Mutating a minibinder against a UspA domain-containing protein

The target is a UspA domain-containing protein with this sequence: MVSEIEYKRKFLVVIDETEECDRALTFAAFRTKRTGGTVVLMSVVAQPEFIGMGVEDVLRAEAVEEAERNLDMRLARVREIGDVRAESVIREGNGAEQIEDVIARDKDIAILVLAASKSPEGPGPLVTHFAARANVLPIPLTIVPGRMSDEEIIAIC

The starting design is a 66-residue minibinder: HDLIVLVRFDSMDEYYRLSRAITRVANHELGYAKRGIEFRKIDGQRYFQLYFGPATPAEQRAIRAQ

Modelled complex:
Amino acid sequence: MVSEIEYKRKFLVVIDETEECDRALTFAAFRTKRTGGTVVLMSVVAQPEFIGMGVEDVLRAEAVEEAERNLDMRLARVREIGDVRAESVIREGNGAEQIEDVIARDKDIAILVLAASKSPEGPGPLVTHFAARANVLPIPLTIVPGRMSDEEIIAIC
Amino acid sequence: HDLIVLVRFDSMDEYYRLSRAITRVANHELGYAKRGIEFRKIDGQRYFQLYFGPATPAEQRAIRAQ
């Protein structure tokens, strides 16, 4: 039986400006390397405010291109690991809402992977949001501690 | 009910040109309002994907004001 506990299609990883997001990326990439699936690297950019005269078009272009550069850097790192398929997705709007929508629209996404912040103030807004809503999330949530080293993460993959 | 349009593009200027043209058709010829956008990269190629749905009365009024 190909059970829900063995599905190996896509790991969704959220990429933001923190260094901790790379903990989630490393986890997903090395788990995917074993399974032959795909890592989906997702960023969410803020919607530009309407200002008029084409200014919001310029602001959107700058935000998207910056997100693309950050994602491309991570795609290159995943390629260096080898034997891992990777894609990237940029959404516009509220981070948690957009992540939920991507999961709802792509049934091949099997696991959401987040990294917990190292901050003493808490694990971060996305971890807080999704942990509190785990009872309605249609896929497993994996939270990788931000303090884990690459070596520690790879050892459990 | 939803309309999803996936388009390959090479630059943000091209994205704006195509996105505006597509949105104009969806708004004024189909009565659909924009719901969202996604940018993707697959095999080194850039895509944008527009999401549309039937316009609400409020959205219809906003479209007419354009």

All structures and binding outcomes described here are computed, not measured.

The first mutant, K41T, changes Lys41 in the binder's second strand, which forms a salt bridge with target Asp72 and a backbone hydrogen bond with target Ser88. The predicted effect is negative, so the starting design remains the parent, the best design so far. The mutant cannot be placed reliably on the target, but threonine, short and uncharged, presumably cannot replace the salt bridge.

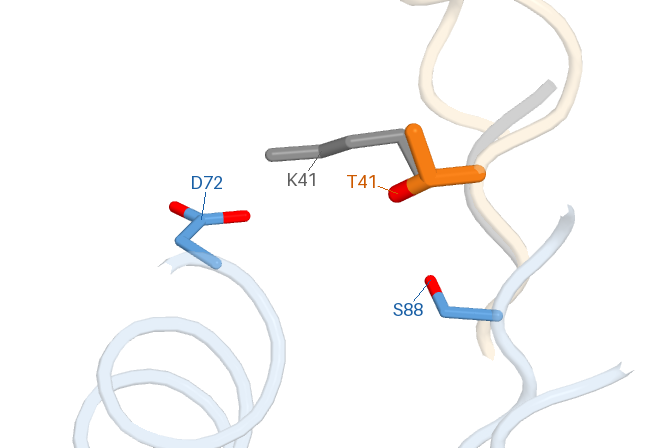
K41T is shown near target Asp72 and Ser88, with the old side chain in gray, the new one in orange and target residues in blue. Throughout, dashed lines are the polar contacts of just the one model drawn; only those that persist from model to model count as bonds in the text.

On the same strand, E38Y replaces a glutamate that lies against target Val89 and Arg91 and pairs with the arginine's charge. The calculation strongly disfavors this mutation. No trustworthy model of the complex emerges, though losing the negative partner for Arg91 is a likely cause.

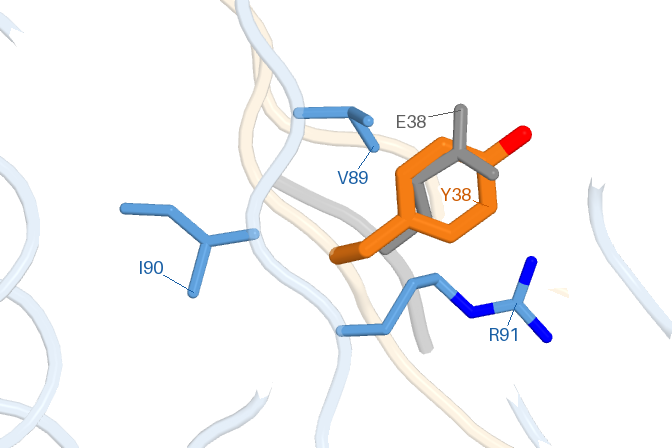
E38Y is shown with target Val89, Ile90 and Arg91.

F39D alters the neighboring binder residue, Phe39, which rests on target Val64 and shares a backbone hydrogen bond with target Ile90. It is expected to hurt badly. The mutant's binding geometry is uncertain, but aspartate would remove a hydrophobic contact and bring in a charge that is costly to shield from water.

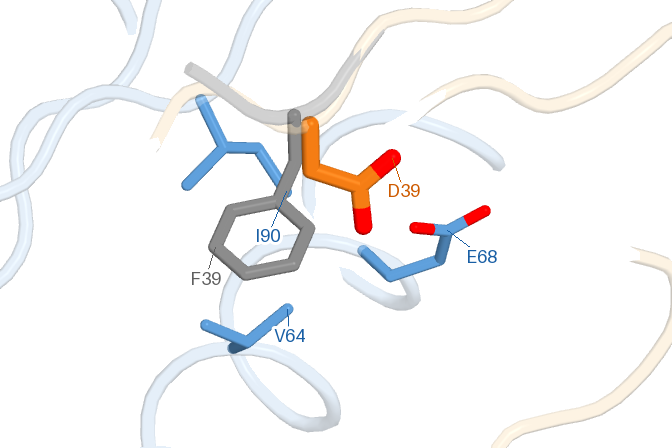
F39D is shown with target Val64, Glu68 and Ile90.

In the binder's third strand, R46H replaces an arginine that forms a salt bridge with Glu68 on a target helix. The predicted effect is strongly negative. There is no dependable structure to inspect, but histidine is shorter and mostly neutral, probably making it a poor partner for the glutamate.

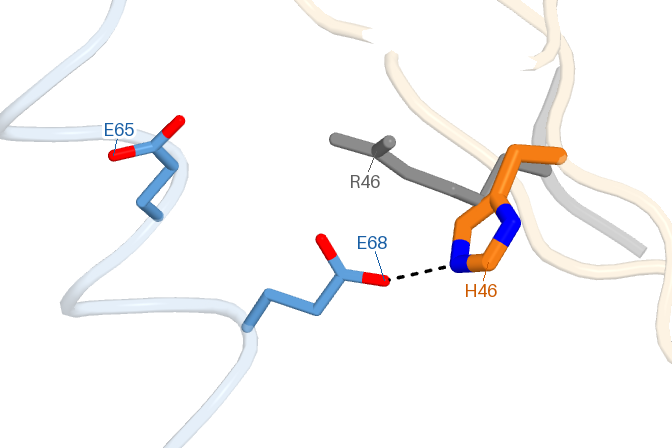
R46H is shown with target Glu65 and Glu68.

Y51F removes the hydroxyl from binder Tyr51, a third-strand residue that hydrogen bonds to target Arg91 and lies against both Arg91 and Arg105. The calculation favors this mutant, and it becomes the parent. Phe51 keeps both packing contacts without the hydrogen bond, suggesting that the ring is what matters here. A close approach between like charges, binder Arg40 and target Lys10, also disappears, which may contribute.

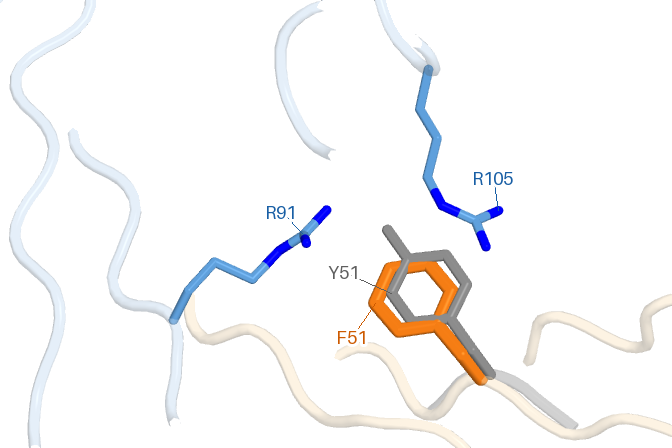
Y51F is shown with target Arg91 and Arg105.

In the binder's first helix, R20N replaces an arginine that makes a salt bridge with target Asp57. The predicted effect is about neutral, and the parent is kept. Asn20 has no lasting contact with the target, and the bridge from binder Asp2 to target Arg105 is lost too. The Arg20 bridge may be worth little, as is common when water competes for the charges.

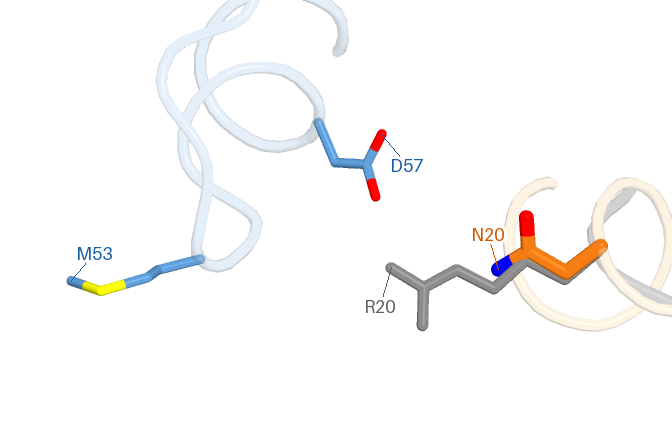
R20N is shown with target Met53 and Asp57.

R46Y puts tyrosine in place of binder Arg46, the charge partner of target Glu68. This mutation is expected to hurt greatly. Tyr46 touches Glu68 and hydrogen bonds to it, but carries no charge. Taken with the histidine result, this suggests that the site needs a long, positive side chain and that a neutral hydrogen bond is no substitute.

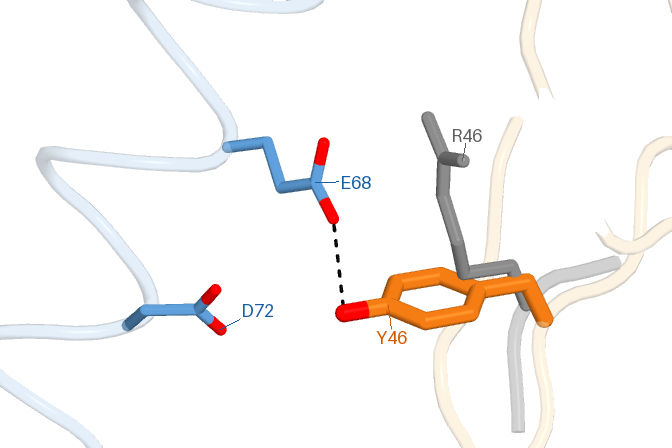
R46Y is shown with target Glu68 and Asp72.

K41Y brings a ring to binder position 41, where lysine pairs with target Asp72 and bonds through its backbone to target Ser88. The mutant is disfavored by the calculation. Tyr41 retains the backbone bond, contacts target Glu68, Ser88 and Ile90, and hydrogen bonds to Glu68. These additions apparently do not repay the loss of the Asp72 bridge, and the bridge from binder Asp2 to target Arg105 goes as well.

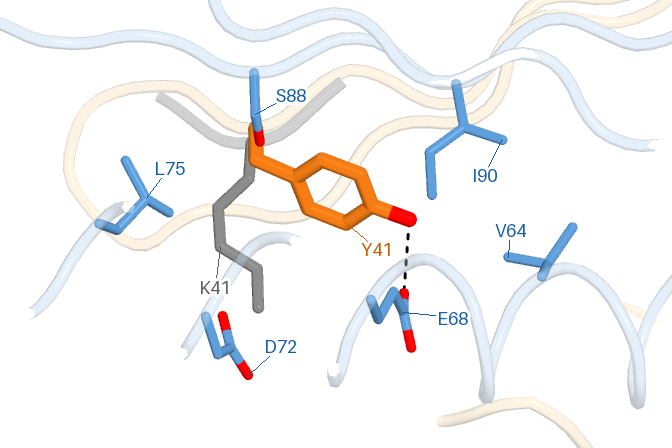
K41Y is shown with target residues including Glu68, Asp72, Ser88 and Ile90.

D2E lengthens Asp2, a binder loop residue that forms a salt bridge with target Arg105, by one methylene group. The predicted effect is positive, and D2E joins Y51F in the parent. Glu2 makes the same bridge, while binder Tyr16 loses its hydrogen bond to the backbone of target Asp57 and its packing against target Ala61. The extra reach may ease the charge pairing, but the contacts alone do not explain the gain.

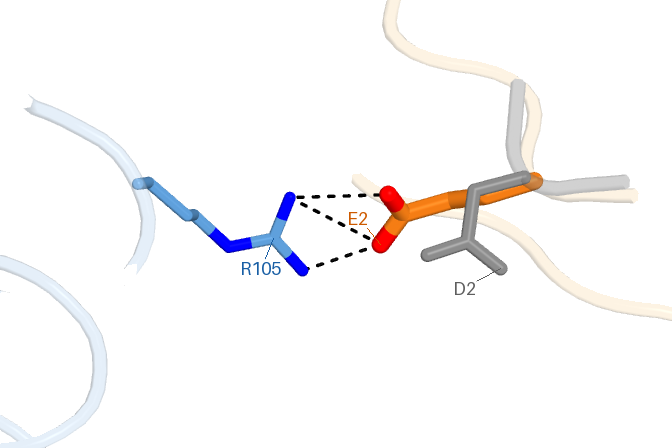
D2E is shown with target Arg105.

Y16I changes Tyr16 in the binder's first helix, which now just leans on target Asp57. The calculation strongly favors the mutation, and it is carried forward. Ile16 contacts both Asp57 and Val58 of the target. Nearby, binder Tyr15 gains a hydrogen bond to target Arg60 and contact with target Ala61, and binder Arg20 bonds to the backbone of target Gly54. The smaller, hydrophobic side chain probably lets the binder and target helices fit together more closely.

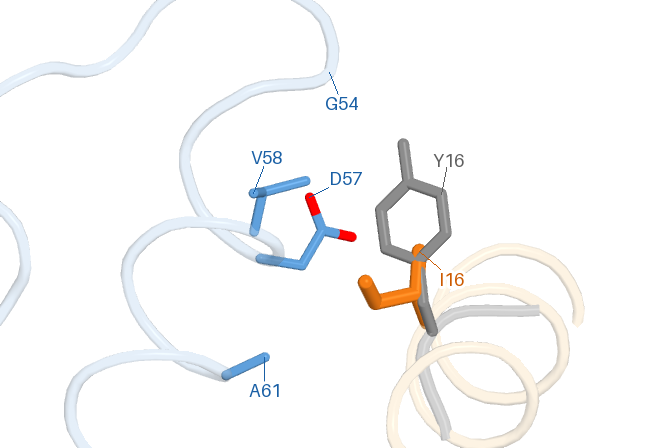
Y16I is shown with target Gly54, Asp57, Val58 and Ala61.

R20A trims binder Arg20, which in this parent lies against target Asp57, pairs with its charge and hydrogen bonds to the backbone of target Gly54. The mutation is expected to make little difference, and it is not adopted. Ala20 only grazes Asp57, while binder Tyr15 picks up a hydrogen bond to that residue. As with asparagine, the arginine's contacts appear dispensable, however convincing they look in a model.

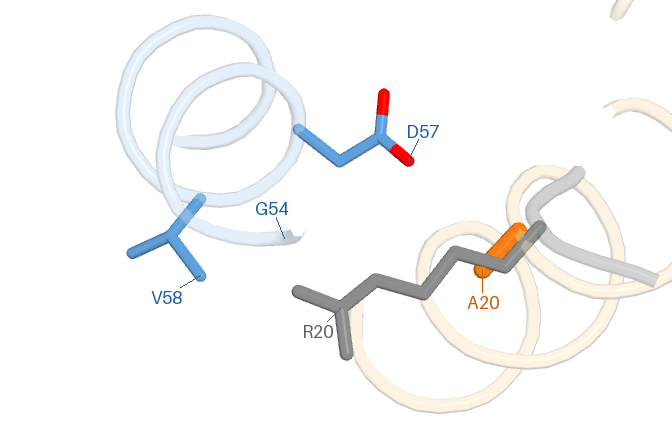
R20A is shown with target Gly54, Asp57 and Val58.

K41D reverses the charge of binder Lys41, the partner of target Asp72 and Ser88. The predicted effect is negative. Asp41 keeps the backbone bond to Ser88 but sits close to the like charge of Asp72, and a new bridge from binder Asp43 to target Arg85 does not make up the difference. Threonine, tyrosine and aspartate all lack the positive charge, which is likely their shared weakness.

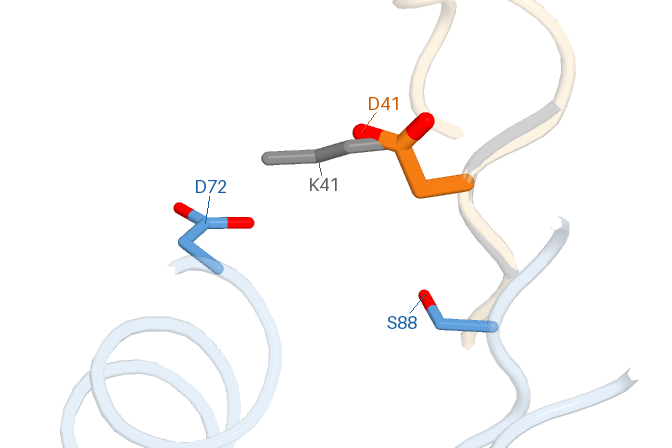
K41D is shown with target Asp72 and Ser88.

Y15E replaces Tyr15 in the binder's first helix, which touches target Asp57 and Ala61 and hydrogen bonds to target Arg60. It is expected to hurt. Glu15 finds no stable partner, even with that arginine nearby. Binder Ile37 also loses contact with target Arg60 and Glu92, and binder Phe39 with Arg60, so the tyrosine seems to support a wider patch of packing.

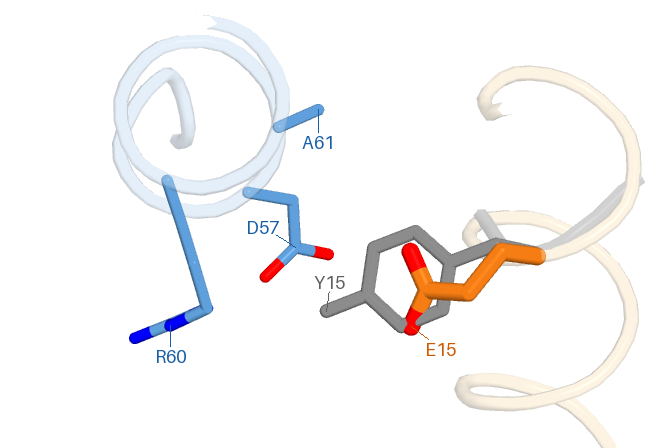
Y15E is shown with target Asp57, Arg60 and Ala61.

F39P substitutes proline for binder Phe39, which now sits against target Arg60 and Val64 while its backbone bonds to target Ile90. The mutant is heavily disfavored by the calculation. Pro39 merely touches Ile90, and binder Tyr15 and Ile37 lose interactions with Arg60, as does binder Ile42 with target Glu87. Like aspartate, proline lacks the aromatic ring, and its missing amide hydrogen probably disrupts the pairing of the strands as well.

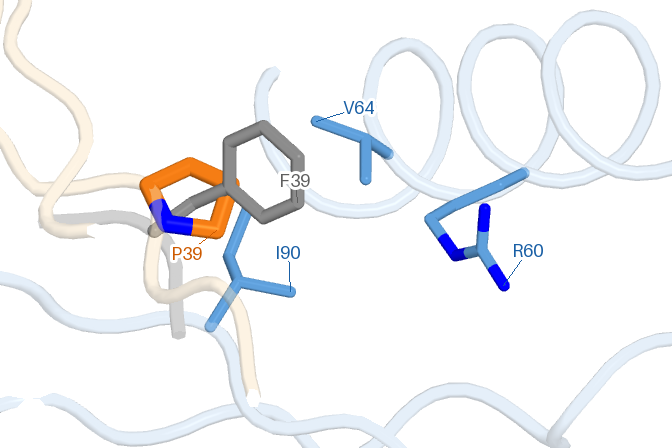
F39P is shown with target Arg60, Val64 and Ile90.

I37V takes one carbon from Ile37, a residue in the binder's second strand that contacts target Arg60 and Glu92. The calculation shows no clear preference, so isoleucine stays. Val37 keeps both contacts, although binder Tyr15 no longer rests on target Ala61. Either branched side chain seems able to fill this spot.

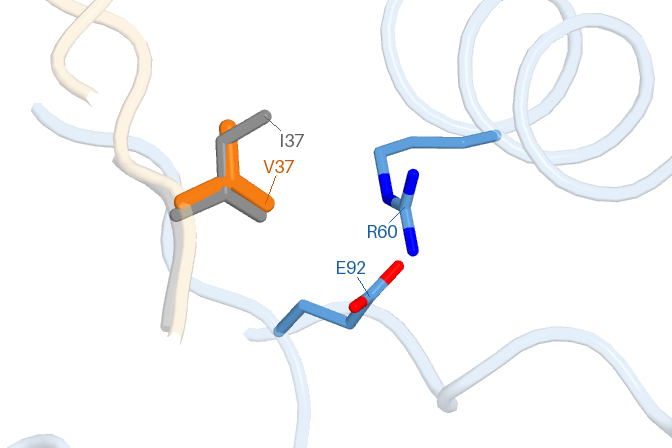
I37V is shown with target Arg60 and Glu92.

M12F changes Met12 in the binder's first helix, which lies across target Ala61, Val64 and Glu65. The predicted effect is roughly neutral, leaving the parent unchanged. Phe12 holds those contacts and reaches target Glu68. Binder Lys41 also gains a salt bridge to Glu68, and binder Ile16 touches Ala61. The contacts do not reveal why these additions bring no gain, but methionine may already cover the useful surface.

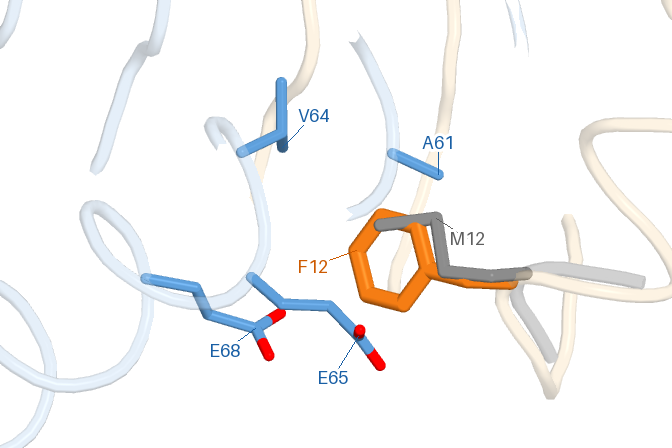
M12F is shown with target Ala61, Val64, Glu65 and Glu68.

E38K reverses the charge of binder Glu38, which contacts target Val89 and forms a salt bridge with target Arg91. It is expected to hurt severely. Lys38 still touches both residues, but now sets a positive charge beside the arginine. Binder Phe51 loses its contacts with target Arg91 and Arg105, and binder Ile42 with target Glu87, suggesting that repulsion unsettles the surrounding interface.

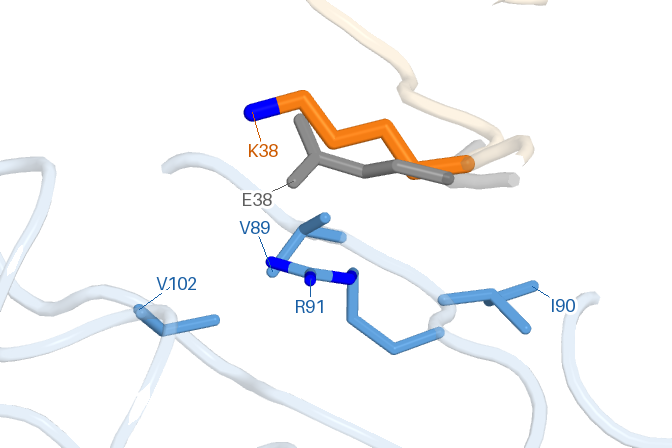
E38K is shown with target Val89, Ile90, Arg91 and Val102.

M12N puts a small polar side chain where binder Met12 spans target Ala61, Val64 and Glu65. The calculation disfavors it. Asn12 touches Ala61 and hydrogen bonds to Glu65 but no longer reaches Val64. Since phenylalanine is tolerated here, hydrophobic coverage of the target helix probably counts for more than a hydrogen bond.

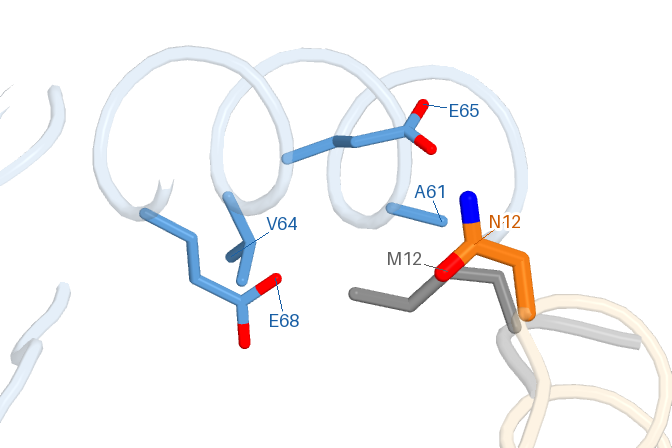
M12N is shown with target Ala61, Val64, Glu65 and Glu68.

E38W exchanges binder Glu38, with its contact to target Val89 and its bridge to target Arg91, for tryptophan. The predicted effect is negative. Trp38 spreads over target Val89, Arg91, Val102 and Arg105, while binder Phe51 parts from Arg91 and binder Ile37 from target Glu92. The broad packing may be why the penalty is milder than for tyrosine or lysine, but it apparently cannot replace the salt bridge.

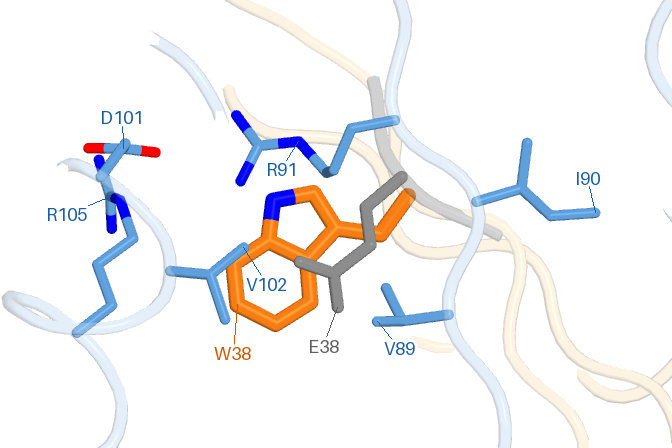
E38W is shown with target residues including Val89, Arg91, Val102 and Arg105.

The best design overall carries D2E/Y16I/Y51F. The calculation strongly favors it over the starting design, and its interface is predicted with confidence.

Its sequence is: HELIVLVRFDSMDEYIRLSRAITRVANHELGYAKRGIEFRKIDGQRYFQLFFGPATPAEQRAIRAQ

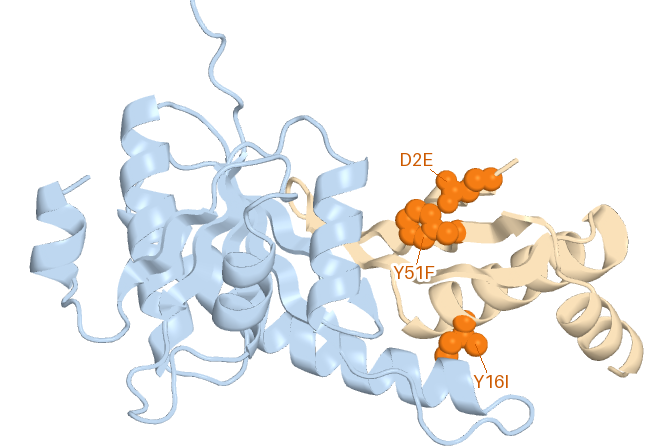
The final complex is shown with the target in pale blue, the binder in pale orange and the side chains that differ from the start as orange spheres.

Against this target, the predictions favor a binder whose second strand pairs with the target backbone at Ser88 and Ile90, supported by complementary charges. That means a negative side chain at binder position 38 for target Arg91, and long positive ones at positions 41 and 46 for target Asp72 and Glu68. Binder position 39 is best served by a hydrophobic ring on a backbone free to hydrogen bond. Beside the strand, the favored binder residues are Phe51 against target Arg91 and Arg105, and Glu2 paired with Arg105.

Along the target helix from Asp57 to Glu65, the predictions favor packing: a large hydrophobic residue at binder position 12, tyrosine at 15 and the compact isoleucine at 16. Binder position 37 accepts isoleucine or valine, and position 20 tolerates losing its arginine. The changes predicted to weaken binding, and so to be avoided, are removing or reversing the charges at 38, 41 or 46, even in exchange for aromatic contacts, placing proline at 39, and putting smaller polar or charged residues at 12, 15 or 39.